The target was an HpcH/HpaI aldolase/citrate lyase domain-containing protein from Burkholderiaceae.

Target sequence: MQRNRFKAQLLARKQQLGIWSMLASSNVVEVLTQSDYDWILIDTEHAPNEVPMVQDQLRTVAQTPMSAVVRPSTNDAVVLKRLLDIGAQTVLVPMVDTADDARRAAAAVRYPPAGIRGVSLATRANRYGRDADYGQCANEEVCLLVQLETPRALENLEAIAAVEGIDGIFVGPADLAATMGHLGDVRHAAVQAAIHDACERAHRCGKPIGILMADPELNARYIADGFDYVAVATDISLMRSGAEAALKQARLHQR

Starting minibinder sequence: GMSPEQQESYRQLWEELLKAAVADLAEARTQSPAKARKARGDVRLIVRIARRFMTPEEIEAVLNS

Here is the predicted structure of the unmutated complex.
């Protein structure tokens, strides 16, 4: 069975820098996976990715040293099972507000008796039955990351982090800013306070914490403060800003 | 267990965050009672956390600035 490099590095507390992919395209993923990023997020919560498309993107990442992380559309056992069966090993579960939410996610991603993940003997995850040790090793190799995106979730941070089978915490700054009453203003002092407080608290619990932040001034601070896995860009924003910059530069020569 | 360098970095971060929140409160007071209440809540949140990294004297100096 293939070992989960992302999980191994996370548990070794080695900082990992990643990129968010929302364009739902194996060609875009192929472009990005030829870089030196440590990990790529394949998003299905806010991107038009269906299971077959995610499978193609996982195949693309698997040909490289880069680690794939998949964000399901919701905290649902059937959704999670389908992503694991196509070969996802690391999942980032959105909207975890309570320890009960975290326990449901932990159970959904693991085979009995540790969880409730439905068993299949012939899927991409076990190379269609060729990985004889998959059933014995899958629960250990899965990496479960949970997003805390609300004031309630942050209030429950320690209780969520204490749930057996939670490998890391993640803060979604855009959703947190919105739920704190500062929609569109992640730089607001209260939002930044909540983000940095979450990092310090997760580390006191002995749990890795990650974040997505494309603004280089903000992500430099998060990297320096020891966020364990940091997505520093998105494919959409890189493509948009690159395209706009190229046009702006060319227009300087227009009459 | 933070190093002295890490501790000072956190103290500076929380001082900056508190100063920004105090400035936001001053502005909110010129706008509406509802915005002032929100901004006071934000200051209280930041003060509660900042006590782990700043002395009471340092916090009071920012609040009175």

Every structure and binding effect described here was predicted by computation, not measured.

## Mutant 1: L13M/I49Y

The edits replaced L13 in the binder's first helix and I49 in its second. Neither had assignable contacts, because the starting design had no reliable placement on the target. Binding-wise, the mutant was predicted to be impaired. Its placement was also uncertain, and the start remained the working design.

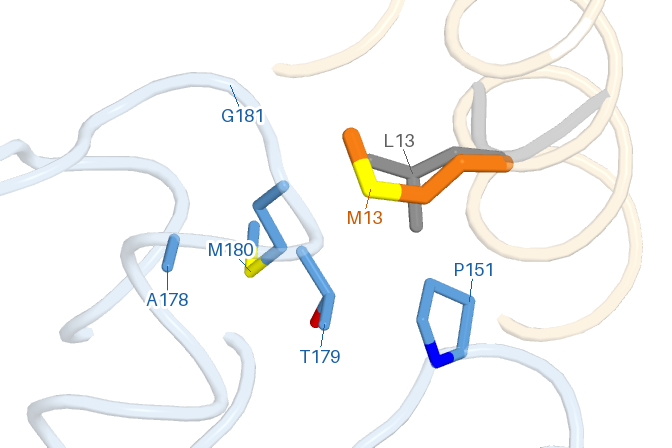
L13M near target T179, M180 and G181, with the old binder overlaid on the new pose, the old side chain gray, the new one orange and target residues blue. The close-ups each come from a single predicted structure, whose polar contacts are dashed; a bond that most other predictions lack is treated as absent in the text.

## Mutant 2: A20M

A20M lengthened a first-helix alanine with no known partner. The prediction flagged a loss of affinity. The binder still had no dependable pose, so no contact could explain the drop.

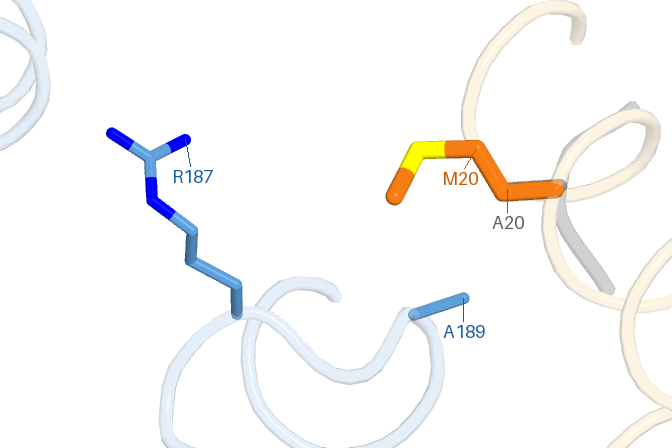
A20M beside target R187 and A189.

## Mutant 3: L13V/A21M

This pair shortened one first-helix side chain and lengthened another, both without defined contacts. Where these edits were made, predicted affinity slipped. The docking stayed unresolved, and neither edit could be singled out.

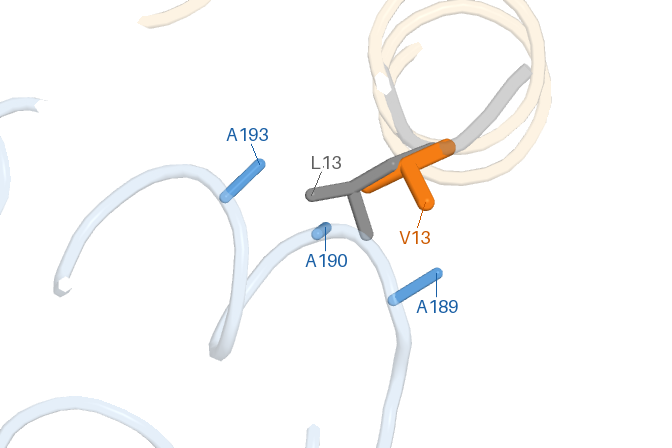
L13V near target A189, A190 and A193, with the old binder overlaid on the new pose.

## Mutant 4: D24H

D24H exchanged a first-helix carboxylate, its partners undetermined, for an imidazole. The computed call was worse. No trustworthy interface emerged to show why.

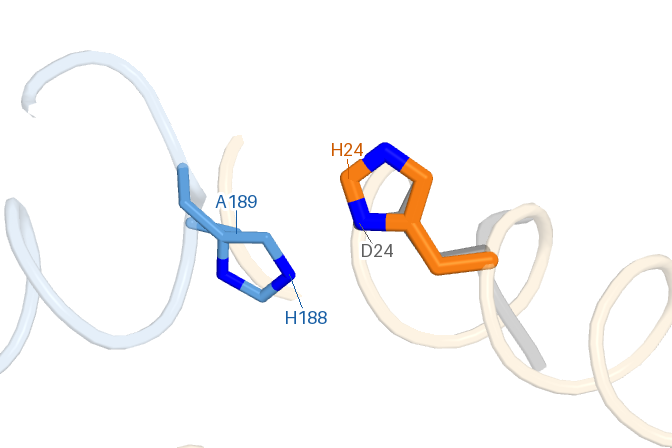
D24H beside target H188 and A189.

## Mutant 5: S9R/A36V

Binder S9 in the first helix and A36 in the second, neither with established contacts, both became larger. In modelled binding, this mutant was impaired. It too lacked a settled position, leaving the cause open.

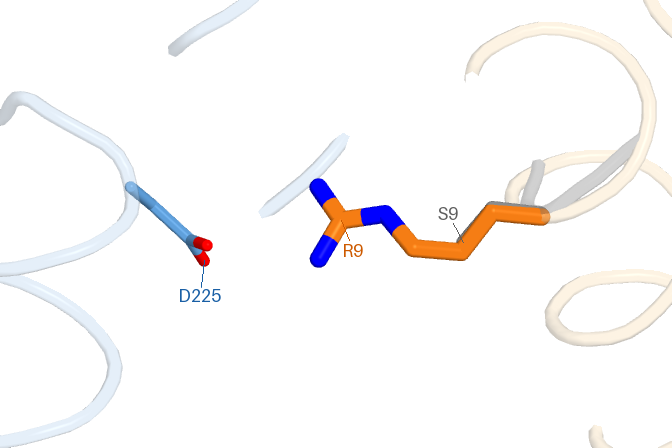
S9R near target D225, with the old binder overlaid on the new pose.

## Mutant 6: L13E/L17I

Two first-helix leucines without assigned partners became an acid and a branched isomer. The pair was flagged for a predicted affinity loss. The pose remained too uncertain to interpret, and the start was still the working design.

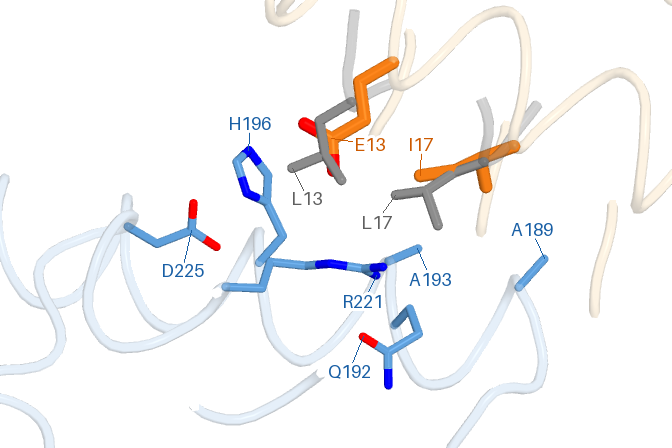
L13E/L17I with target A189, Q192, A193, H196 and R221.

## Mutant 7: L45Y

L45Y put a phenol ring in place of a second-helix leucine whose contacts were undefined. The computed call was far better. The binder now took a credible pose, with its Y45 resting against target A194. Alanine leaves room on a helix surface, and a broad ring probably covered that shallow patch better than leucine could. This became the working design.

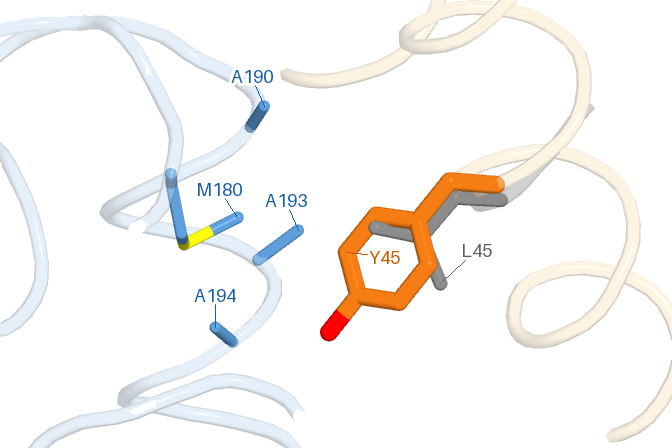
L45Y with target M180, A190, A193 and A194.

## Mutant 8: A20M/D24E

In the working design's first helix, A20 grazed target A189 and D24 hydrogen-bonded to target H188. With both side chains lengthened, predicted binding was essentially unchanged.

Binder M20 and E24 both lay against target A189. E24 also kept the hydrogen bond to target H188, leaned on that residue and bonded to the A189 backbone, while binder Y10 reached target E200. However, binder L17, K38 and I46 lost their packing against target A189, H182 and A190, respectively. The gains and losses may have cancelled, and the edits were not kept.

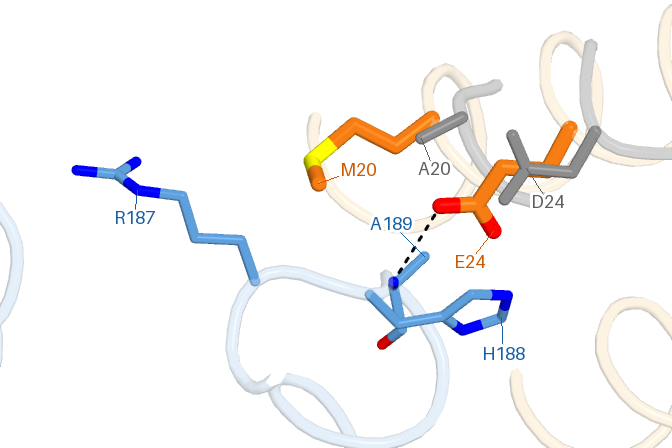
A20M/D24E beside target R187, H188 and A189.

## Mutant 9: A20M

A20M was next made alone on the working design, replacing the alanine that brushed target A189. The prediction flagged little effect on affinity. The methionine made fuller contact with that residue, but binder I46 left target A190, and binder K38 traded packing for a hydrogen bond at target H182. Extra bulk here seemed only to redistribute contacts, and the alanine stayed.

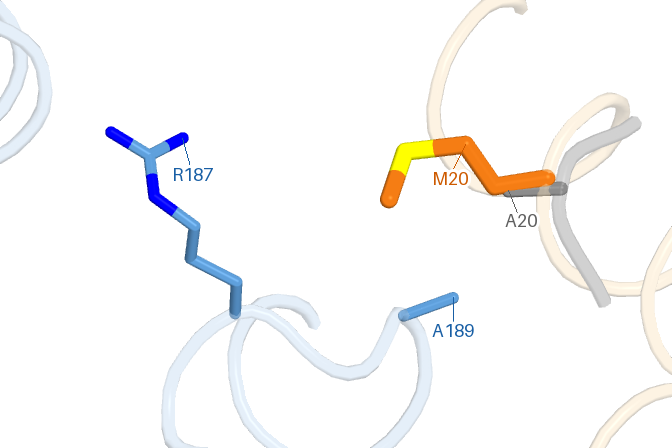
A20M with target R187 and A189.

## Mutant 10: Y45I

Y45I replaced the second-helix ring lying against target A194 with a branched aliphatic group. With this edit, predicted affinity fell sharply. The binder no longer had a reliable pose, as with the original leucine, suggesting that the patch needed the ring's size or shape beyond simple hydrophobicity.

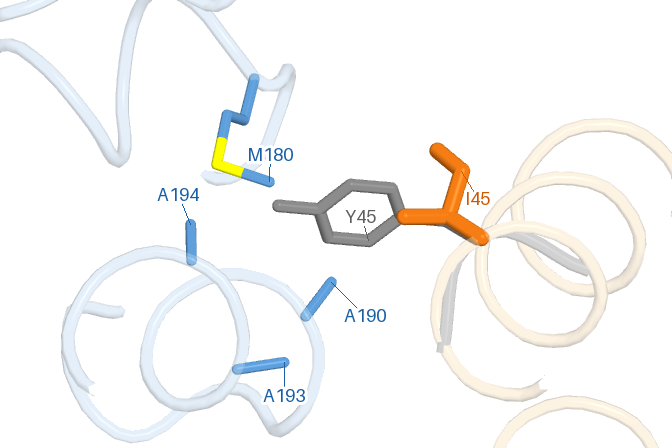
Y45I overlaid on the earlier design's pose, with target M180, A190, A193 and A194.

## Mutant 11: W14F/R40Q

Binder W14, in the first helix, sat against target A193 and D197, whereas R40, in the second, had no consistent target partner. The computed call on W14F/R40Q was far better.

Binder F14 contacted target A193 and H196, while Q40 still made no steady contact. Binder Y10 gained target H196 and E200, and binder M2 also reached E200, although binder I46 lost target A193. The smaller ring may have let the first helix seat more snugly, but the two edits were never separated. Both joined L45Y in the working design.

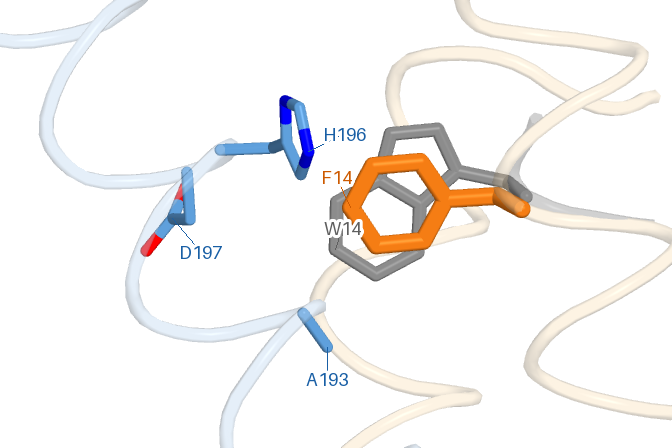
W14F with target A193, H196 and D197.

## Mutant 12: L13I/Y45H

These edits changed both binder helices, where L13 now touched target H196 and R221, and Y45 spanned target M180, A190 and A194. Binding-wise, the mutant was predicted to be severely impaired. Binder I13 kept only target H196, H45 had no steady partner, and K38 lost its packing against target G181 and H182. A smaller, more polar ring plausibly suited the nonpolar patch poorly, though the isoleucine may have contributed.

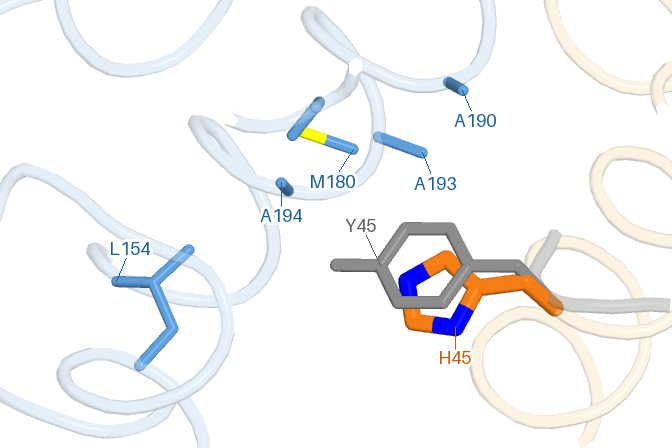
Y45H with target M180, A190, A193 and A194.

## Mutant 13: L13P/Y45F

Proline replaced the binder leucine lying on target H196 and R221, and the tyrosine over target M180, A190 and A194 lost its hydroxyl. The prediction flagged a large affinity loss. Binder F45 retained the tyrosine's partners, but P13 made no lasting contact and Y10 lost target H196. Proline lacks the backbone NH that a helix needs, making it the likelier cause, although Y45F was never tested alone.

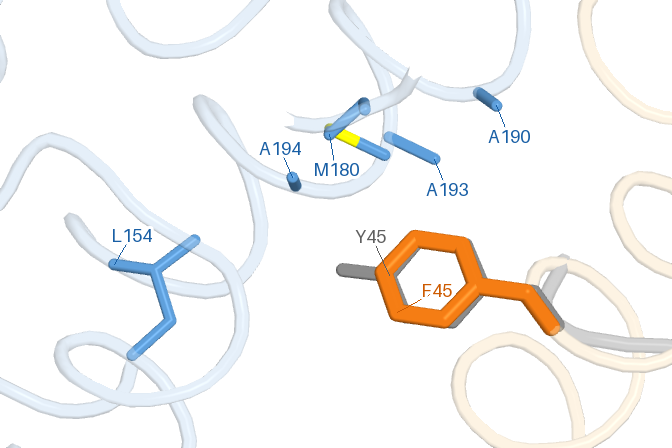
Y45F with target M180, A190, A193 and A194.

## Mutant 14: Y10M/F53D

Two binder aromatics were replaced: first-helix Y10, which touched target H196 and E200, and second-helix F53, which also touched E200. Where both edits were made, modelled affinity dropped steeply. Binder M10 kept only target E200, and D53 brought its own negative charge close to that glutamate. Binder M2 and Y45 also lost target E200 and A190, respectively. Repulsion and lost aromatic packing could both have mattered.

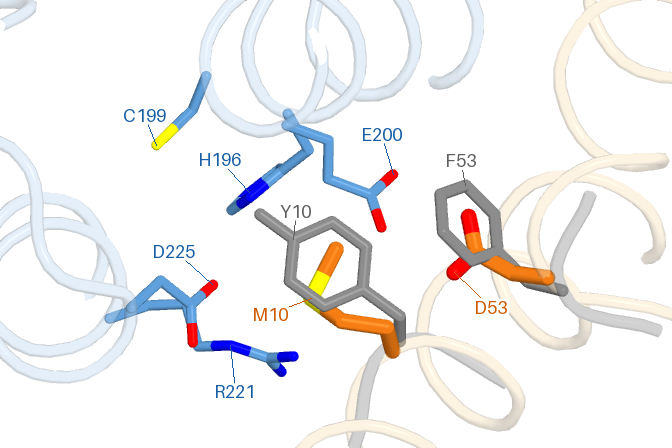
Y10M/F53D with target H196, C199 and E200.

## Mutant 15: L13H/Y45L

Histidine replaced binder L13, the neighbour of target H196 and R221, while binder Y45, covering target M180, A190 and A194, reverted to leucine. The computed call was worse. The histidine kept both partners, but L45 only skimmed target M180 and A190. That again pointed to the missing ring, without excluding a cost from L13H.

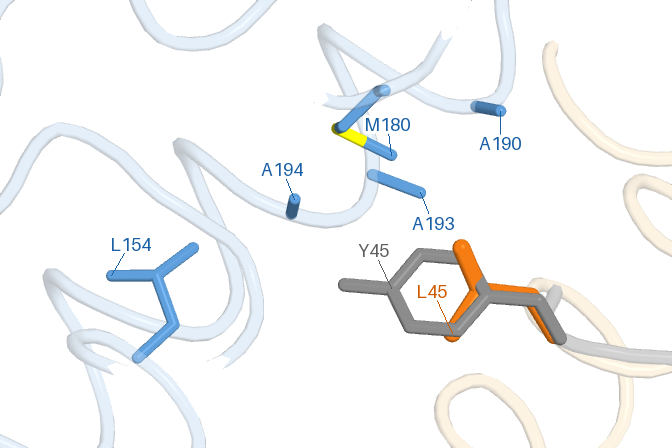
Y45L with target M180, A190, A193 and A194.

## Mutant 16: Y10S/I46F

Y10S shrank the first-helix residue contacting target H196 and E200, and I46F enlarged the second-helix residue contacting target A189 and A190. Predicted binding was greatly impaired. The binder could no longer be placed with confidence, so contacts offered no explanation. A gap at one site and crowding at the other were both plausible.

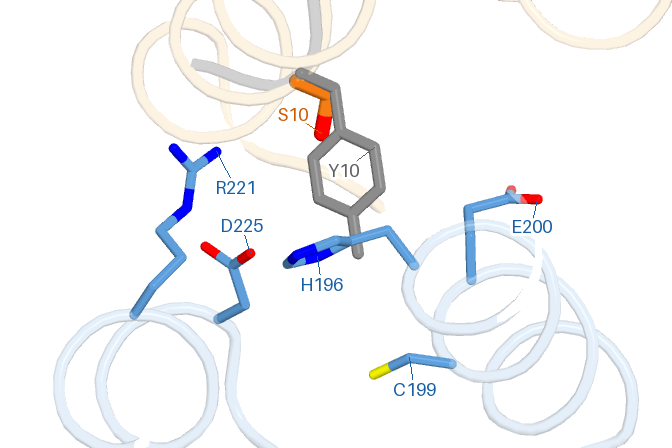
Y10S overlaid on the earlier design's pose, with target H196, C199 and E200.

## What the predictions favored

The best design overall was mutant 11, carrying W14F/R40Q/L45Y. It had a confidently modelled interface and was predicted to bind far better than the start.

Final sequence: GMSPEQQESYRQLFEELLKAAVADLAEARTQSPAKARKAQGDVRYIVRIARRFMTPEEIEAVLNS

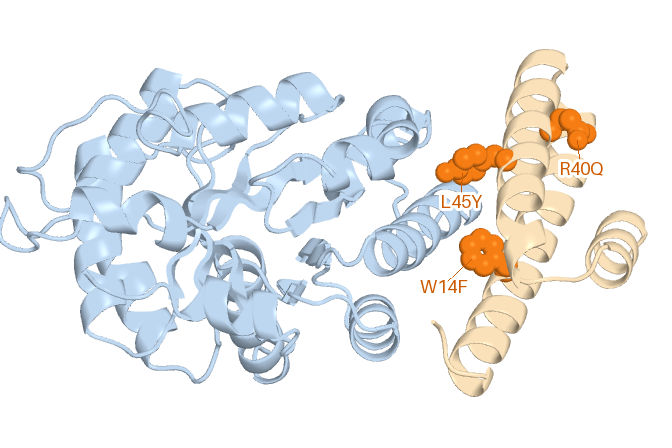
The whole final complex, with the target pale blue, the binder pale orange and the W14F/R40Q/L45Y side chains as orange spheres.

The predictions favored nonpolar side chains covering the alanine-rich face of a target helix. The clearest preference was for tyrosine at binder position 45, over target M180, A190 and A194. Phenylalanine reached the same residues, but its own effect remained unknown. Alongside, the binder's aliphatic L17, I46 and I49 covered target A189, A190 and A193.

Farther along, the best design used aromatics at binder positions 10, 14 and 53 around target H196 and E200, with leucine at 13 against target H196 and R221. Support for these choices came only from paired edits.

Polar contacts completed the modelled interface, though none was tested alone. Binder S9 hydrogen-bonded to target R221, K38 to the target M180 backbone, and D42 to target H182. Binder R52 formed salt bridges with target D197 and E200, despite the nearby positive charge of target R204.

Added bulk at binder positions 20 and 24 brought no predicted benefit. The predictions disfavored leucine or isoleucine at 45, as well as paired edits that put histidine there, introduced proline into the first helix, removed the ring at 10, or set an acid against target E200.